The target is bacterial nicotinamide-nucleotide amidase.

Target sequence: MEPISHDTPDELARALGEQLLARRWMMGTAESCTGGRIAAAMTSLSGSSAYFAGGIVSYSNEVKRRVLGVLAESLVQYGAVSRDVVEQMAQGAIEALGVDCAVATSGIAGPTGGTPDKPVGTVWIAAALKDQTHSACFHFQGDRHQIMSQATCEALRLLLSLFANLCVEDA

Starting minibinder: MRRRRNREDYIRLELSFKYKGQKYEFSFLASKDVLSPEELEEAFKNVVVHYFELADKKGIPPPPELLDKFELKMREIRRERRRR

Predicted structure:
């Protein structure tokens, strides 16, 4: 059996929680294709209410628009699985949840829903701070559960990666 | 006299490359009021490098191009805030 990584959702959530606690920051989530798995990873840790405010499972475009403030034009022009939409989802979660940072996912976990331009496994992930938004596009392999699990870990990892950079500013 | 007070200038940085058969696409969007363009470029590269350090303990090193100022695409975006 090959080890793939020692970083489980729990390990990533713990590392992220430590960074948030050190700064007295709160985080939230805006999940589509991951279905609430990021929130579940964060809340699986005792004491997580000290740094996790909540999550929005914005599975429909209407919820993205109404709750997260995603622009209807962006959904029409780029689709829900896109850089612009996932960035707006993360920014919208900060606003809707009143938090310091957020992570968002929007993608195609399959087995259906892929297109030639966005095949099954395509997942956009965004991690946002107040005035900065990072995003990345991933192309995961595997079945629906494997894609969702990988997207969960990569979302936590992307948000965590921002802290190494902005901690230098003055935490 | 108050016409527009939520006008914000943003910088978008993009980094897209293939490395060992994998496609990597990273983007960074930030207000110019937060960091200078040079600081934003450095911050973006640090996040990407740190991401690779977190993502793979088996030695998928950052692509060498990140050390040599990878071809970042930078552009300014004037964006009207949708606060209204």

All structures and binding outcomes here come from computation, and none has been measured.

Q: The first trial makes the replacements Val47Ile, Tyr51Lys and Arg82Ala. In the binder's helix, Val47 rests on target His134, Ser161 and Leu162, while Tyr51 lies against Phe138, Glu154 and Arg157 and hydrogen-bonds to Glu154. Binder Arg82 has no lasting contact. Do these replacements impair predicted binding?

A: Yes, severely, and no reliable bound structure emerges. Exchanging a ring for a positive charge near target Arg157 may be responsible, or crowding by isoleucine, but the effects cannot be separated. The starting design remains the parent sequence.

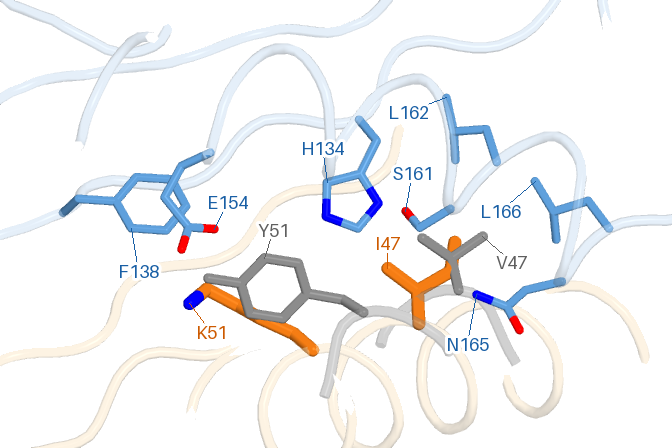
Val47Ile and Tyr51Lys near target His134, Phe138, Glu154 and Leu162, with old side chains gray, new ones orange and target residues blue. Dashes in these pictures mark polar contacts in a single prediction; only those that persist from model to model count as bonds in the text.

Q: Binder Ser27, in a strand, forms a backbone hydrogen bond with target Ser135. Does the Ser27Thr variant outperform the parent sequence at predicted binding?

A: No, it underperforms badly and cannot be placed on the target with confidence. Threonine usually suits strands, so its extra methyl may simply lack room, though the contacts do not show this.

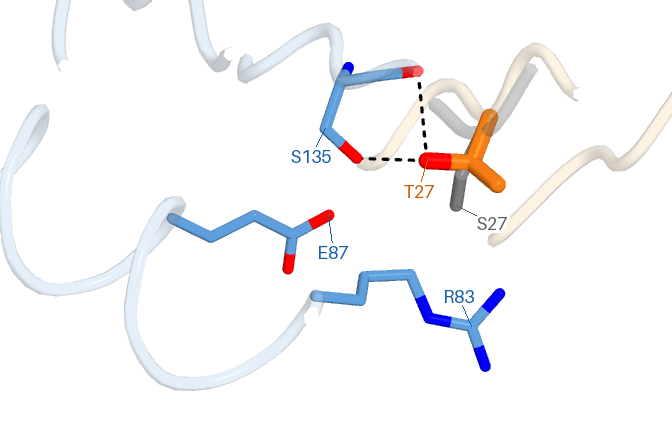
Ser27Thr with target Arg83, Glu87 and Ser135.

Q: On the same strand, binder Leu29 pairs its backbone with target Thr133. Could you help me understand how Leu29Val affects recognition of the target?

A: Predicted recognition suffers greatly. Val29 keeps the backbone bond, so the contacts leave the loss unexplained. A shorter side chain that branches closer to the backbone may fit less well.

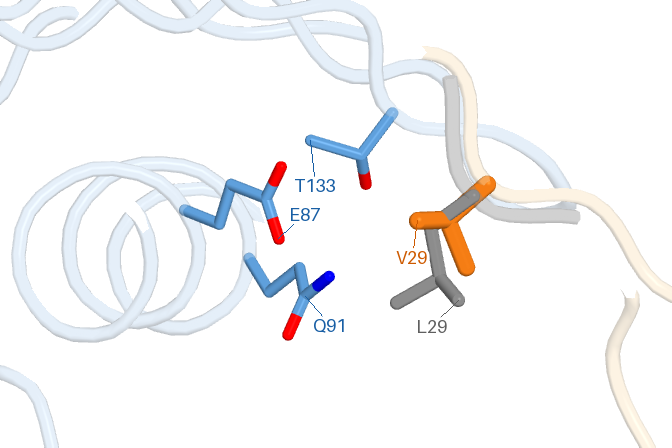
Leu29Val with target Glu87, Gln91 and Thr133.

Q: Binder Glu25 touches target Cys137 and pairs with its backbone, Leu54 leans on target Arg157, Leu160 and Ser161, and Arg82 has no steady partner. If a variant with Glu25Val, Leu54Lys and Arg82Val were built, would it beat the parent sequence at binding?

A: Probably not; it is predicted to fall short. Val25 keeps Cys137 and adds target Trp124, but Lys54 gives up leucine's packing and brings a like charge near Arg157. The binder shifts, gaining target His139 while its His50 leaves Ser161 and Ala164 and its Val47 leaves Leu162. Repulsion is a plausible cause, though untested alone.

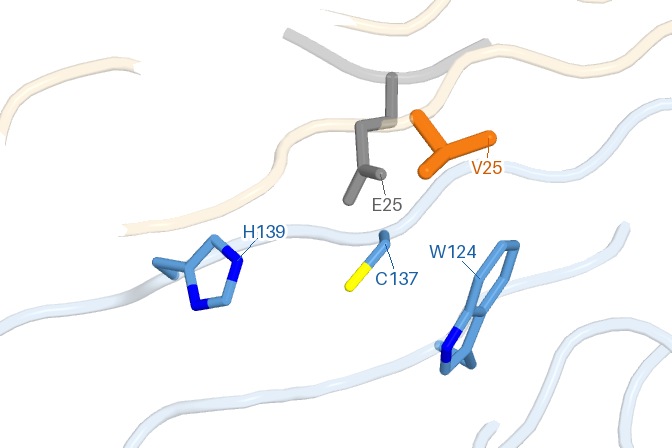
Glu25Val with target Trp124, Cys137 and His139.

Q: This trial changes only binder Glu25, the partner of target Cys137. Evaluate Glu25Leu: better binder, worse binder, or equivalent?

A: Equivalent, by prediction. Leu25 keeps the backbone bond but packs against target Trp124 instead of Cys137, and binder Tyr51 loses its packing with Glu154. The acidic group seems unnecessary, and the parent sequence stays.

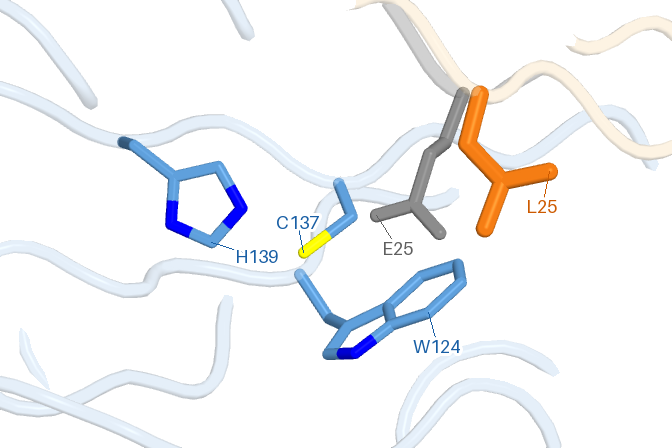
Glu25Leu with target Trp124, Cys137 and His139.

Q: Binder Arg12, on another strand, forms a salt bridge with target Glu87 and lies against Arg83 despite their like charges. Does Arg12Phe impair predicted binding?

A: Yes, heavily; the model finds no convincing complex. Phenylalanine cannot form the salt bridge, and a nonpolar ring is probably a poor match for this charged patch.

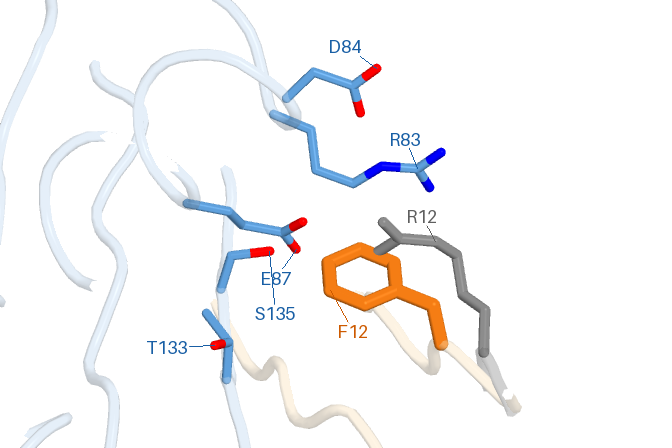
Arg12Phe, laid onto the parent's pose, with target Arg83, Asp84 and Glu87.

Q: Binder Phe26 contacts target Ala136, Phe28 contacts Gln132 and His134, and Leu54 contacts Arg157, Leu160 and Ser161. Does a variant with Phe26Leu, Phe28Met and Leu54Ser outperform the parent sequence?

A: No, they are predicted to bind alike, so it is not adopted. Leu26 still reaches Ala136, Met28 keeps only His134, and Ser54 touches Arg157 with a hydrogen bond involving backbone. Binder Tyr51 trades packing on Glu154 for Leu158. Neither phenylalanine appears essential, although gains and losses could be cancelling.

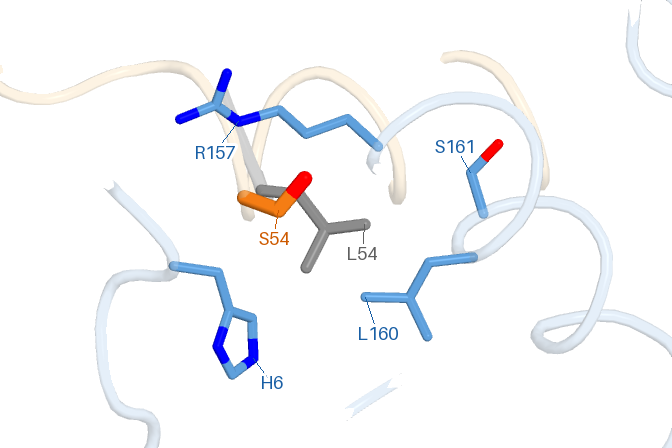
Leu54Ser with target Arg157, Leu160 and Ser161.

Q: Ala55, in the binder's helix, sits against target Arg157. What does Ala55Lys do to recognition of the target?

A: Recognition is predicted to improve. Lys55 still packs against Arg157 and now forms a salt bridge with target Glu154, which apparently outweighs the nearby positive charge. Lys54 faced the same arginine without gaining an acidic partner. This variant becomes the parent sequence.

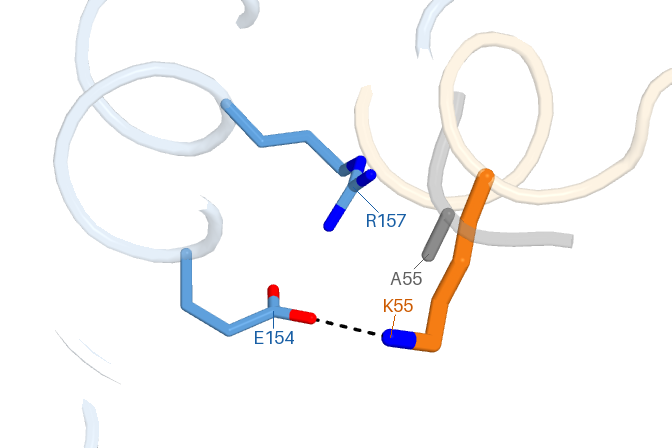
Ala55Lys with target Glu154 and Arg157.

Q: Binder Glu53 belongs to the same helix and makes no consistent target contact. Assuming the Glu53Met variant were built, would it beat the parent sequence at binding?

A: Most likely yes, according to the prediction, and it is carried forward. Met53 has no steady contact either, so the interface offers no explanation. Methionine favors helices and might act through the binder's own fold.

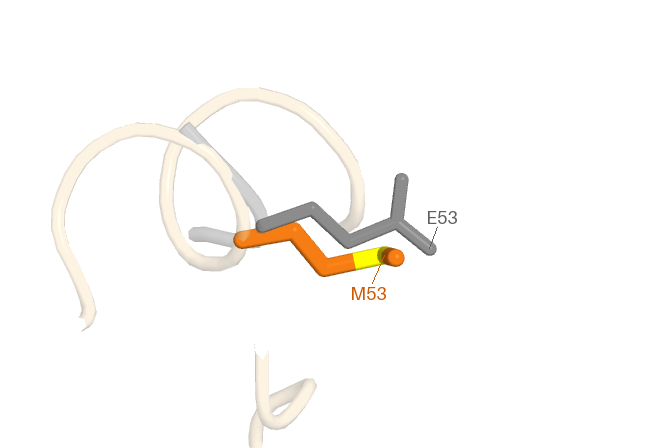
Glu53Met, with no target residue close enough to draw.

Q: Binder Phe26 touches target Ala136, Lys55 bridges to Glu154 and rests on Arg157, and Lys57, in a loop, now only grazes target Pro3. Evaluate Phe26Ala, Lys55Asn and Lys57Gln together: better binder, worse binder, or equivalent?

A: A much worse binder, as modelled. Ala26 keeps Ala136, Asn55 merely brushes target His139, and Gln57 hydrogen-bonds to target Gln150. The binder moves, and its Ala43 and Val47 lose target Asn165 and Ser161 respectively. The missing salt bridge and the lost bulk at position 26 may both contribute.

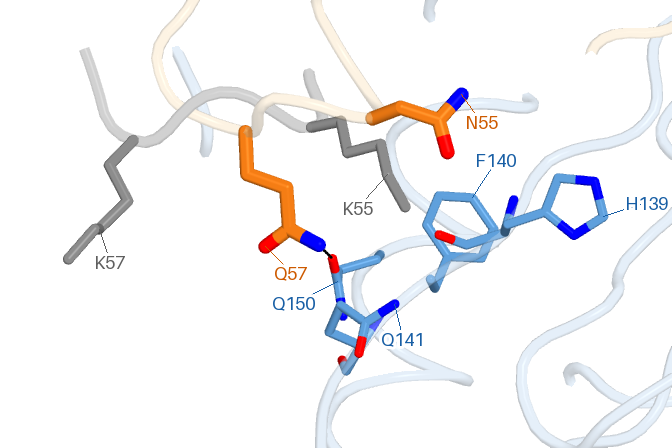
Lys55Asn and Lys57Gln, with the old binder laid onto the new pose, near target His139, Phe140, Gln141 and Gln150.

Q: Binder Glu14 forms a salt bridge with target Arg83, while Ser27 and Leu29 pair with the backbone of target Ser135 and Thr133. Do Glu14Trp, Ser27Pro and Leu29Asn impair predicted binding?

A: Yes, drastically, leaving no dependable bound arrangement. Tryptophan removes a charge partner, proline lacks the amide hydrogen used in strand pairing, and asparagine makes position 29 polar. Any of these could matter.

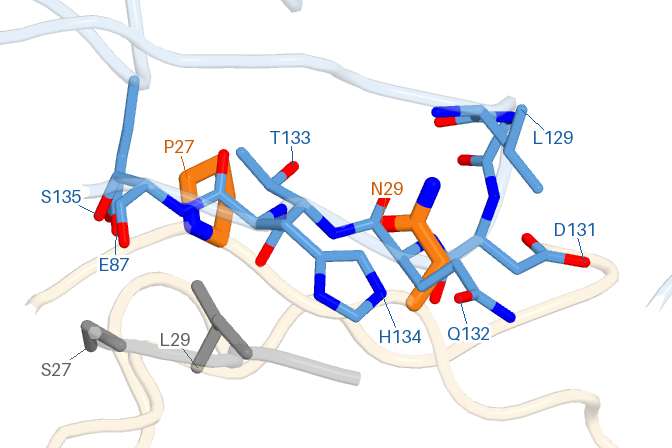
Ser27Pro and Leu29Asn, laid onto the parent's pose, beside the target stretch from Leu129 to Ser135.

Q: Binder Ser31 pairs with the backbone of target Asp131, Phe44 lightly touches His134, and Asn46 hydrogen-bonds to Asn165. Does a variant with Ser31Leu, Phe44Asn and Asn46Ser outperform the parent sequence?

A: No, its predicted binding is far poorer. All those contacts survive and Leu31 adds packing on Asp131, while binder Glu25 loses packing on Cys137. That hardly explains so large a drop. Perhaps Phe44 supports the binder's core in a way asparagine cannot.

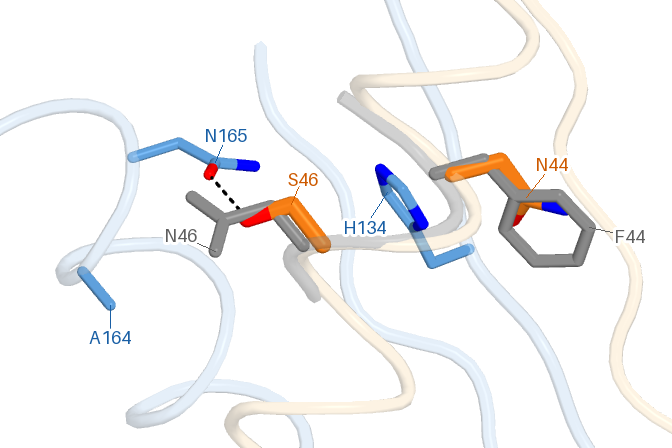
Asn46Ser and Phe44Asn with target His134, Ala164 and Asn165.

Q: Binder Lys57 makes only glancing contact with target Pro3. How does Lys57Gly affect recognition?

A: Predicted recognition suffers. Gly57 has no stable target contact, but so little is lost that the cause may lie elsewhere, perhaps in a more flexible loop. The parent sequence is kept.

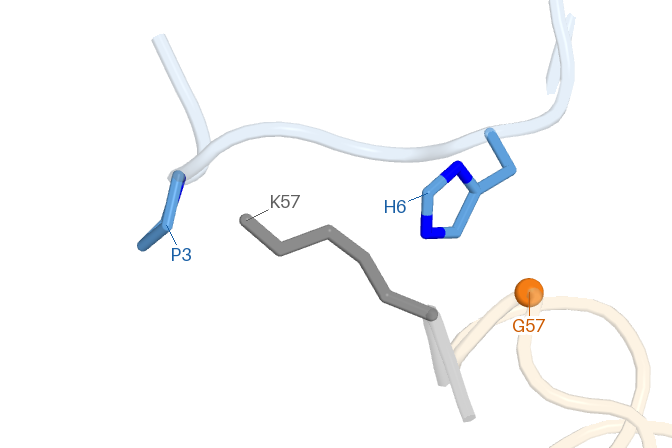
Lys57Gly with target Pro3 and His6.

Q: Binder Tyr51 lies against target Phe138, Glu154 and Arg157 and hydrogen-bonds to Glu154. If the Tyr51Phe variant were built, would it beat the parent sequence at binding?

A: Probably not; they are expected to be even, and tyrosine stays. Phe51 loses Glu154 but packs against Phe138, Arg157 and Leu158, and binder Tyr24 also reaches Phe138. The ring appears to matter more than the hydroxyl.

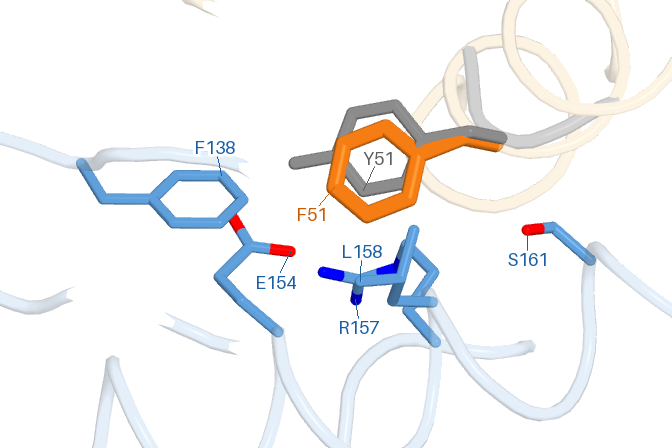
Tyr51Phe with target Phe138, Glu154, Arg157 and Leu158.

Q: Binder Arg3, in a loop near the chain's start, has no regular target contact. Evaluate Arg3His: better binder, worse binder, or equivalent?

A: Equivalent in the model, and it is not kept. His3 also stays clear of the target, which fits the result, and a new contact between binder Arg82 and target Leu71 brings no evident benefit.

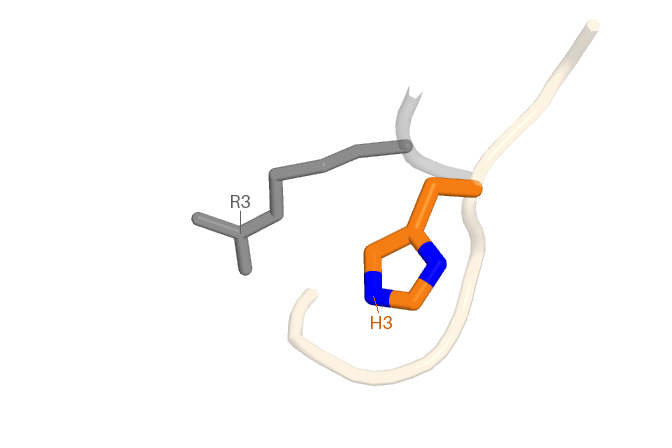
Arg3His, with the old binder laid onto the new pose and no target residue near enough to draw.

Q: Binder Phe26 rests on target Ala136, Phe28 rests on Gln132 and His134, and Ala43 has a hydrogen bond involving backbone with Asn165. Do Phe26Arg, Phe28Leu and Ala43Gln impair predicted binding?

A: No, they improve it and are carried forward. Arg26 and Leu28 keep the old partners. Gln43 retains the Asn165 bond, packs against that residue and adds a hydrogen bond to Gln132. Binder Val34 gains target Asp131, while Glu25 loses Cys137 and Tyr51 loses Phe138. Glutamine's polar reach could explain the gain, but no variant isolates it.

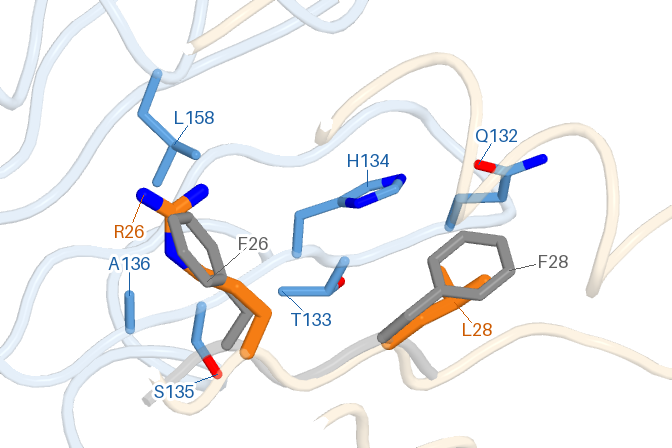
Phe28Leu and Phe26Arg with target Gln132, His134, Ala136 and Leu158.

The best design carries Phe26Arg, Phe28Leu, Ala43Gln, Glu53Met and Ala55Lys. It has a confidently modelled interface and is predicted to bind far better than the starting design.

Final sequence: MRRRRNREDYIRLELSFKYKGQKYERSLLASKDVLSPEELEEQFKNVVVHYFMLKDKKGIPPPPELLDKFELKMREIRRERRRR

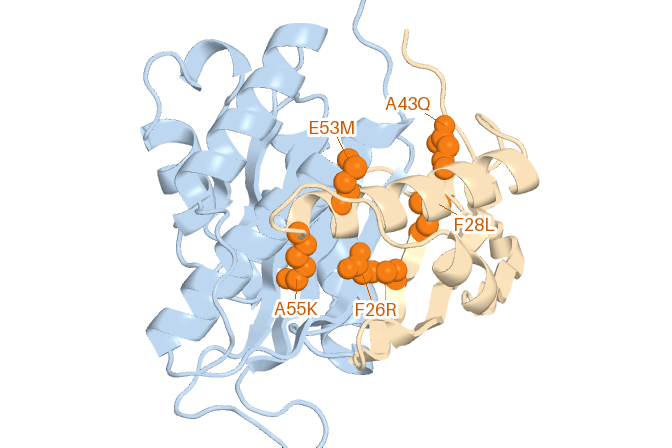
The final complex, with the target pale blue, the binder pale orange and side chains that differ from the start as orange spheres.

The predictions favor a binder strand whose positions 27, 29 and 31 pair with target Ser135, Thr133 and Asp131. Serine at 27 and leucine at 29 are best kept, since even conservative replacements fare badly. Positions 25, 26 and 28 are more forgiving, and none needs an aromatic ring. Next to this strand, the predictions favor keeping Arg12 opposite target Asp84 and Glu87, with Glu14 facing Arg83.

Along the binder's helix, the favored design places Val47, His50 and Leu54 around target Ser161, a ring at 51 against Arg157, and lysine at 55 within reach of Glu154. Polar Gln43 and Asn46 meet target Asn165, and Met53 helps without a steady contact. The predictions discourage phenylalanine at 12 and glycine at 57. Less certainly, because they come only in combinations, they also discourage proline in the paired strand, asparagine at 44, and lysine at 51 or 54 beside target Arg157.